Student: What are we starting from?

The target, a CMP/dCMP-type deaminase domain-containing protein: MGEPKPERIPLEEVYMRMAEELAKRSTCARLQVGSVVTTRDLTQVLGIGYNGNARGLPNSCDGPDPGRCGCLHSETNALIKAGAQEPNKTMFITASPCVMCAKMIINCNVGRVYYRAAYRDVSGLRTLAAGGVETILYDRWGSLWR

The starting binder: DALRERILNVMYLISQLRLYLRRAQRREISREQFASHLNFVKRILRGIREFADENFSEAEKRELEKYARRLERVIARAEEFLAQ

This is the structural model for those sequences.
């Protein structure tokens, strides 16, 4: 029996792993989140982000709650770069968005959101669905998992 | 309105779990991916009930439970599918 040949992993997995690596750049001690925004067909990256303070401000986060440290969310930082003009963008987020970020995602012409981890509060996901955005819990895909 | 928001969240979970069950039955998603979604749904329902116990009147809890029991029936179908 020969060695198994390499399998081509789907682009969705590549972009979710990219979002995870971006999350590691966050200096928030409580919750690190990364985001990637692409064209619908996944061929172009339109924006990337991770949660952090505004450019030039201190990189500390001392808030008492995980995910509520006062930094700009990764979704916001990625959407600022991606803009609103490209239709039906795809977004990859390492955690489900809150309601405010969900509204920004809708207004930026995102048609589909992949998320890896979810908060207990699903109001953001419900907001996305009400805005016509498809939401997909992306825990594992394909044959690469044991 | 905290009651209304929790009812809407339960209704959202019912809709999503039914969709994922259909996809799993059609082999459009893996059993492992479906099980992850089911576990997510169960965790969220538990959290909603805990919030209700701490914050809602008995009448409000009864109203919420009408929807929570509907979700539990879909959860039971999902668990039956996974047991096969």
């Amino acid at each position: 029996m020969g060695e198994p040949k390499p399998e081509r992993i789907p682009l969705e997995e590549v972009y979710m792993r990219m979002a995870e690596e971006l999350a590691k750049r966050s200096t928030c001690a409580r919750l690190q989140v990364g985001s990637v925004v692409t064209t619908r067909d996944l061929t172009q990256v339109l924006g990337i982000g991770y949660n952090g303070n505004a450019r030039g401000l201190p990189n500390s986060c001392d808030g008492p709650d995980p995910g509520r440290c006062g930094c700009l969310h990764s979704e916001t930082n990625a959407l600022i770069k991606a803009g609103a003009q490209e239709p039906n963008k795809t977004m990859f987020i390492t955690a489900s968005p809150c309601v405010m970020c969900a509204k920004m995602i809708i207004n930026c012409n995102v048609g589909r959101v992949y998320y890896r981890a979810a908060y207990r509060d699903v109001s953001g996901l419900r907001t996305l669905a009400a805005g016509g955005v498809e939401t997909i819990l992306y825990d594992r895909w394909g044959s690469l998992w044991r | 309105d905290a009651l209304r928001e929790r009812i809407l969240n339960v209704m959202y979970l019912i809709s999503q779990l039914r969709l994922y069950l259909r996809r799993a039955q059609r082999r459009e998603i893996s059993r492992e991916q479906f099980a992850s979604h089911l576990n997510f749904v169960k965790r969220i329902l538990r959290g909603i009930r805990e919030f209700a116990d701490e914050n809602f009147s008995e009448a409000e809890k009864r109203e919420l439970e009408k929807y929570a029991r509907r979700l539990e029936r879909v959860i039971a179908r999902a668990e039956e599918f996974l047991a096969q």

Tutor: Structures and binding outcomes here are all computed, with none measured. Two binder helices meet the target. On the first, E5, L8, N9 and Y12 gather around the target's R126 and V122, while R23 pairs with its E134. On the second, F40 rests against the target's A118 and L137, I44 against R120 and V122, and E32 pairs with R146.

Student: What does E5Y+Y20I do on the first helix?

Tutor: This mutant scores below the start, which remains the parent sequence. Binder E5 had a salt bridge to target R126, which tyrosine cannot make, and Y20 grazed T135, I136 and L137. With no reliable placement predicted, the new contacts are unknown.

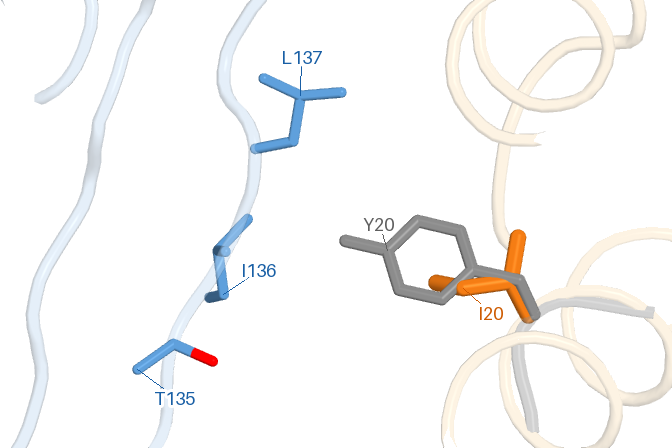
Y20I overlaid on the earlier pose near T135, I136 and L137, with the old side chain gray, the new orange and target residues blue. These views use one predicted model apiece and draw its polar contacts as dashes; the description keeps to bonds found in a majority of the models.

Student: How about R23K+E32L, one swap on each helix?

Tutor: Computed binding goes up, and this becomes the parent sequence. Yet salt bridges to the target's E134 and R146 give way to glancing contacts, K23 with E134 and L32 with R140 and S143. That doesn't explain the gain.

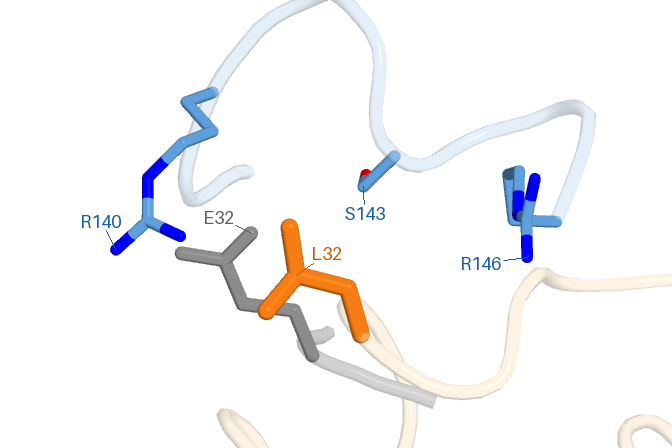
E32L beside target R140, S143 and R146.

Student: And R31F+I44V on the second helix?

Tutor: It comes out about level in the prediction, so the parent sequence stays. F31 reaches target W145, where arginine had no lasting contact, while the shorter V44 keeps V122 but loses R120. Gain and loss may cancel.

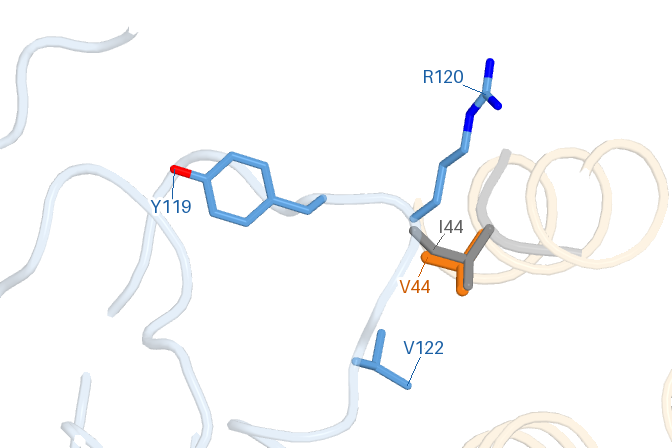
I44V with target Y119, R120 and V122.

Student: What about R31E+Q33F, on that same helix?

Tutor: The pair is computed to be unfavorable and is dropped. Neither residue at 31 holds on to the target. Q33 lay against target L144, and phenylalanine adds I136, so extra packing doesn't guarantee a better prediction.

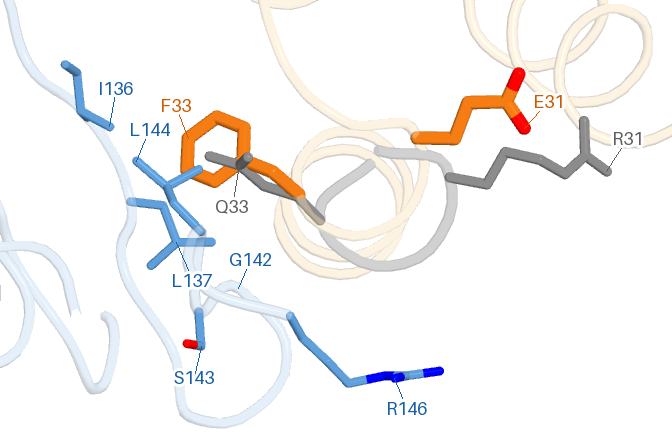
Q33F+R31E near target I136, L137, L144 and R146.

Student: How does E5L+G47A fare?

Tutor: It is far less likely to bind, by the model, and finds no dependable pose. Binder G47 had no stable contact, while E5 paired with target R126. Both mutants that remove this charge fall behind, suggesting it matters, though each carries another swap.

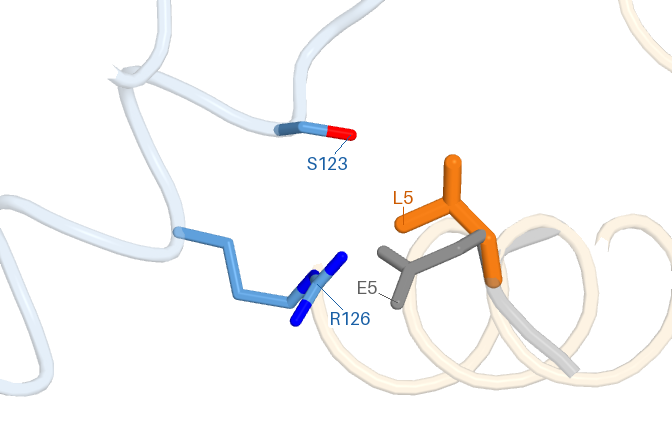
E5L overlaid on the earlier pose beside target S123 and R126.

Student: What happens with Q16E+F51D?

Tutor: This one comes out ahead in the prediction and is the new parent sequence. Q16 brushed target T135, and E16 also brushes A129. Position 51 makes no lasting contact either way, and binder F40 loses target Y115. Added negative charge might suit this arginine-bearing surface, but the contacts offer no clear explanation.

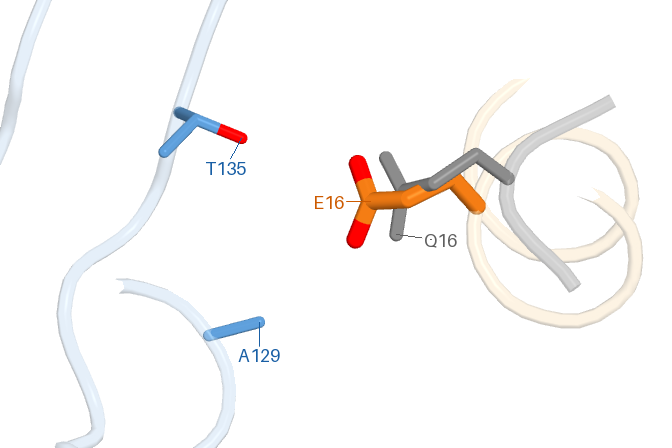
Q16E near target A129 and T135.

Student: And the first-helix neighbors, L8E+N9S?

Tutor: Computed binding drops sharply, so neither is kept. E8 still lies against target R126 and adds a salt bridge. However, N9 hydrogen-bonded to D121, S123 and R126 and touched V122, whereas serine keeps only the R126 bond. Binder Y12 also loses A129. Either swap could be responsible.

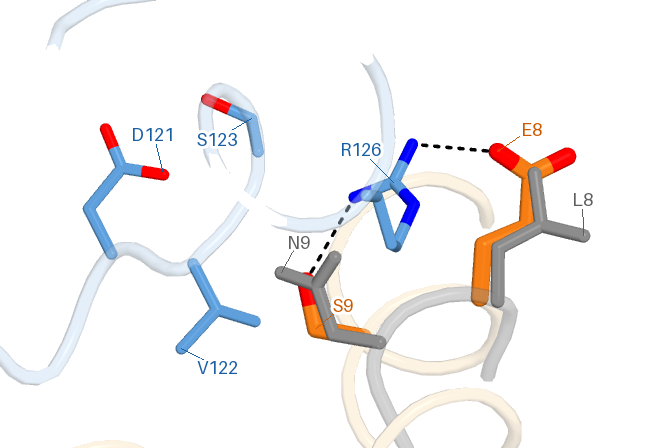
N9S+L8E with target D121, V122, S123 and R126.

Student: What does N9Q+K23V give?

Tutor: It scores far below the parent sequence, with no trustworthy pose. Glutamine's extra length may upset N9's hydrogen bonds. Meanwhile, binder K23 has a salt bridge to target E134 in the current parent sequence, and valine cannot replace it.

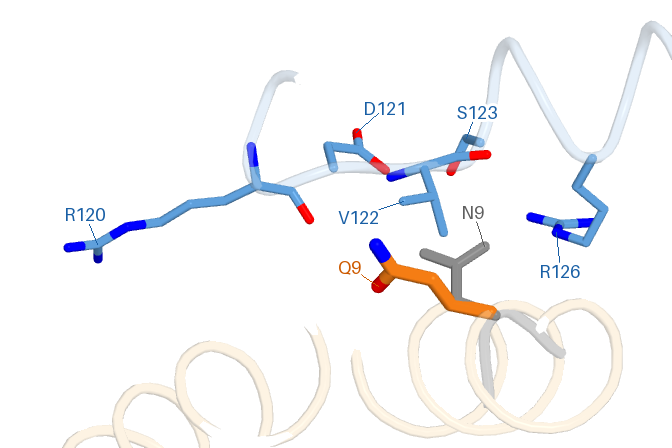
N9Q overlaid on the earlier pose near target D121, S123 and R126.

Student: And N9Q+E16G?

Tutor: This too is computed to be strongly unfavorable, and its placement is uncertain. The shared N9Q is a suspect, but glycine also gives up E16's light contact with target A129 and T135 and could loosen the first helix.

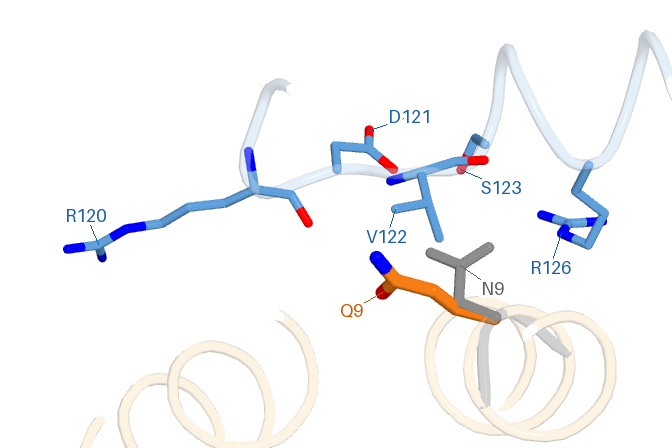
N9Q overlaid on the earlier pose by target R120, D121, V122, S123 and R126.

Student: What about N9L+I44D?

Tutor: The mutant falls far behind in the prediction and has no convincing pose. Leucine cannot make N9's side-chain hydrogen bonds, and aspartate puts a charge where I44 covered target R120 and the nonpolar V122. Both changes plausibly hurt.

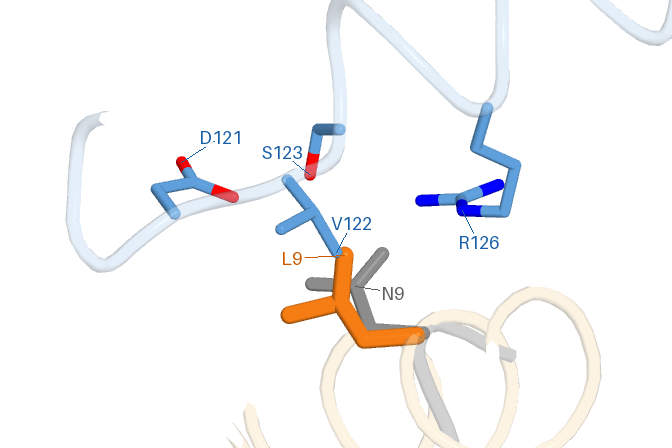
N9L overlaid on the earlier pose with target D121, V122, S123 and R126.

Student: How does L8Q+K23Q do?

Tutor: By the model, it is much less likely to bind. Q8 keeps leucine's contact with target R126 and adds a hydrogen bond, but neutral Q23 lets go of E134. The binder shifts, and its I44 loses R120. Perhaps the lysine helps anchor it, or position 8 prefers a nonpolar residue.

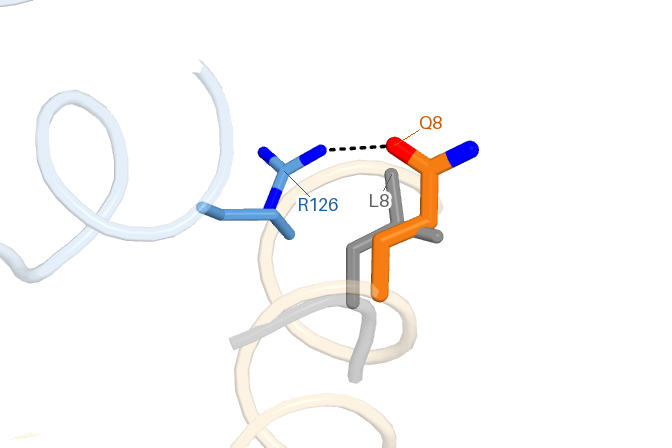
L8Q beside target R126.

Student: And Y12W+I44M, across the two helices?

Tutor: Computed binding goes down a long way. Y12 nestled among the target's V122, L125, R126 and A129, and tryptophan loses A129. M44 adds A118 and Y119 to isoleucine's contacts. The bulkier ring may fit poorly, though methionine could share the blame.

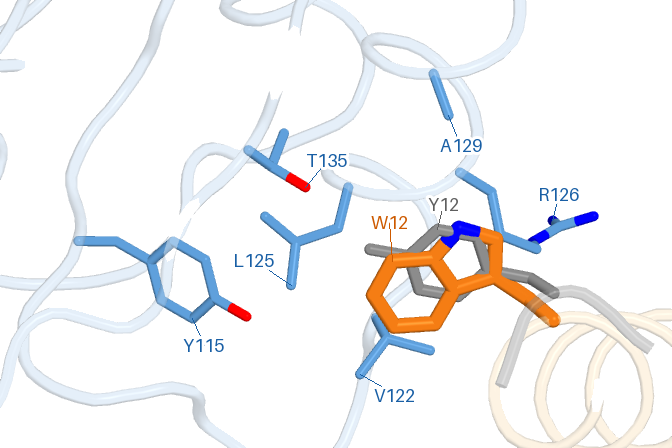
Y12W among target V122, L125, R126 and A129.

Student: What comes of R6E+N9S on the first helix?

Tutor: It scores above the parent sequence and replaces it. R6 had no firm contact, whereas E6 forms a salt bridge with target R120. S9 again keeps only the R126 hydrogen bond. Elsewhere, binder R43 bonds to the backbone of A118, and I48 settles against R120. Since N9S also accompanied L8E, that earlier drop may reflect L8E, or E6 may compensate for serine here.

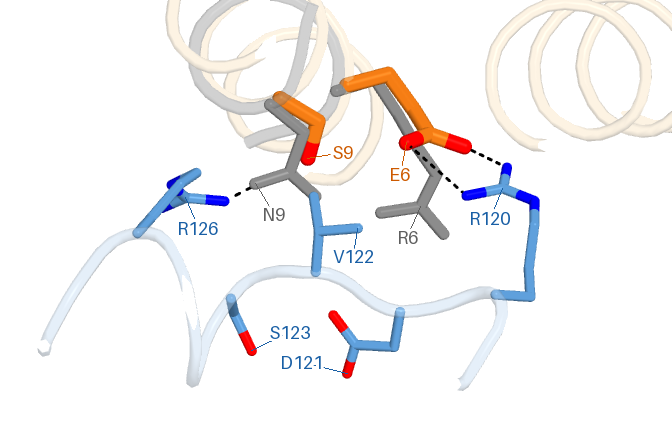
N9S+R6E with target R120, D121, V122, S123 and R126.

Student: What about E5D+E6Y?

Tutor: The prediction puts it far behind. Both salt bridges disappear: D5 only skims target R126, and Y6 doesn't hold R120. Binder F40 also loses V122, and I48 loses R120. Aspartate keeps the charge but seems too short, so reach probably matters too.

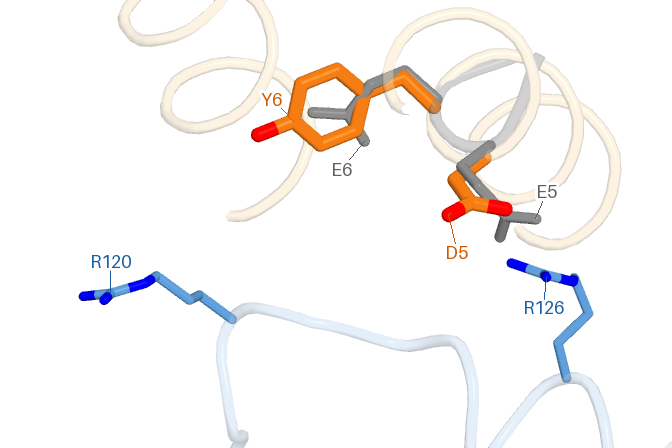
E5D+E6Y beside target R120 and R126.

Student: And F40I+I44E on the second helix?

Tutor: That combination is computed to be highly unfavorable, with no reliable pose. F40 covered the target's A118, V122 and L137, a nonpolar patch that isoleucine may fill less well. Glutamate at 44, like aspartate earlier, would bring charge next to V122.

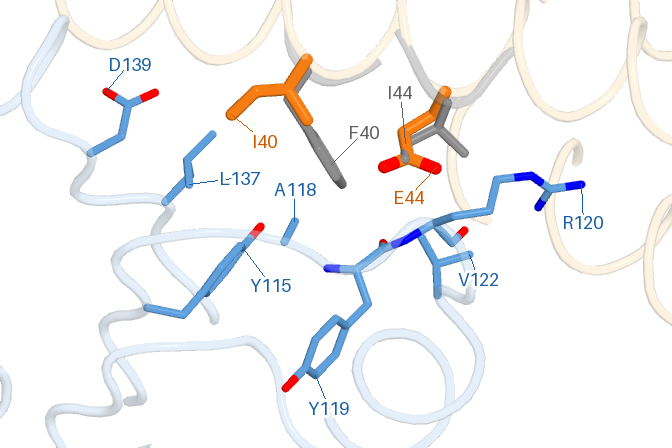
F40I+I44E overlaid on the earlier pose near target A118, R120, V122 and L137.

Student: How does S9R+F40G turn out?

Tutor: It scores far lower and cannot be placed with confidence. Glycine removes the ring from that same patch. Arginine replaces serine's hydrogen bond to target R126 with a long, positive side chain that R126 may repel.

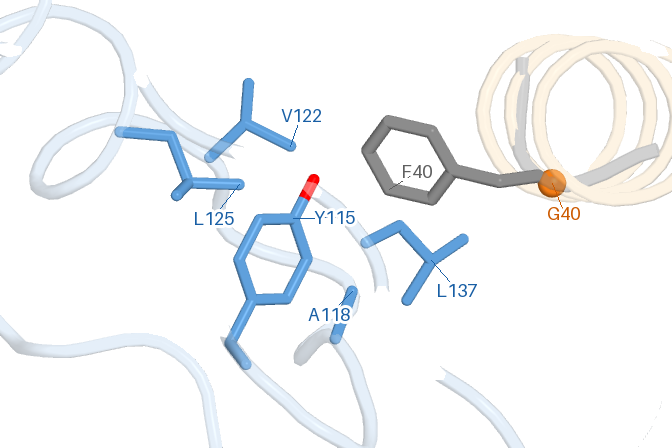
F40G overlaid on the earlier pose with target A118, V122 and L137.

Student: What about R43K+G47L on the second helix?

Tutor: Computed binding goes down, and the parent sequence stays. Lysine loses arginine's hydrogen bond to the backbone of target A118. L47 presses against R120, which glycine hardly touched, but binder I48 loses that contact, so the leucine may simply displace it.

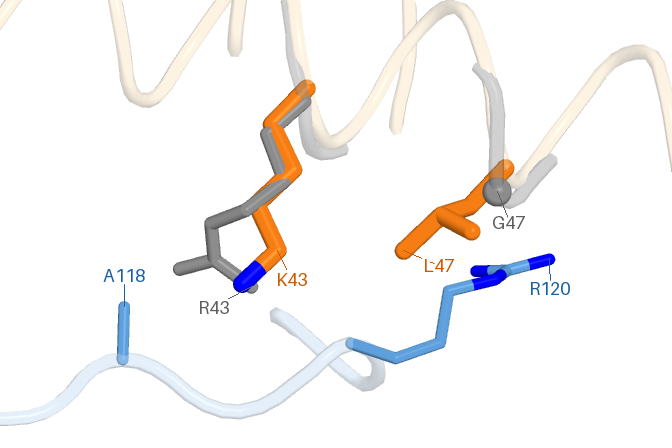
G47L+R43K beside target A118 and R120.

Student: Which design is best overall?

Tutor: The one carrying R23K+E32L, Q16E+F51D and R6E+N9S. It comes out far ahead of the start in the prediction, with a confidently modelled interface in which binder D51 also pairs with target R120.

Its sequence: DALREEILSVMYLISELRLYLRKAQRREISRLQFASHLNFVKRILRGIREDADENFSEAEKRELEKYARRLERVIARAEEFLAQ

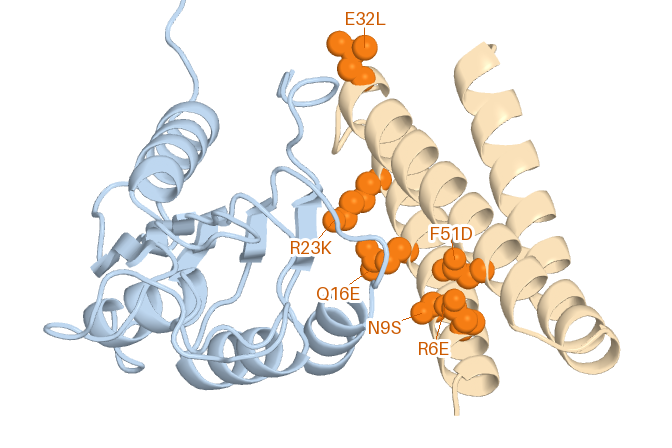
The final complex, with the target pale blue, the binder pale orange and side chains that differ from the start as orange spheres.

Student: So what does this target want from a binder?

Tutor: Swaps came in pairs, so individual preferences are inferences. The predictions favor acidic side chains that reach the target's arginines: E5 for R126, and E6 and D51 for R120. They favor a nonpolar center, with Y12 against V122, L125, R126 and A129, F40 over A118, V122 and L137, and L8, I44 and I48 along the arginines. Position 9 suits a small hydrogen-bonding residue, serine or asparagine. Around the edge, K23 pairs with the target's E134, S36 bonds to D139, and Y20 and R43 bond to its backbone.

The predictions argue against shortening or neutralizing E5, putting polar residues at 8 or long ones at 9, enlarging Y12, removing the positive charge at 23 or the ring at 40, and placing an acid at 44.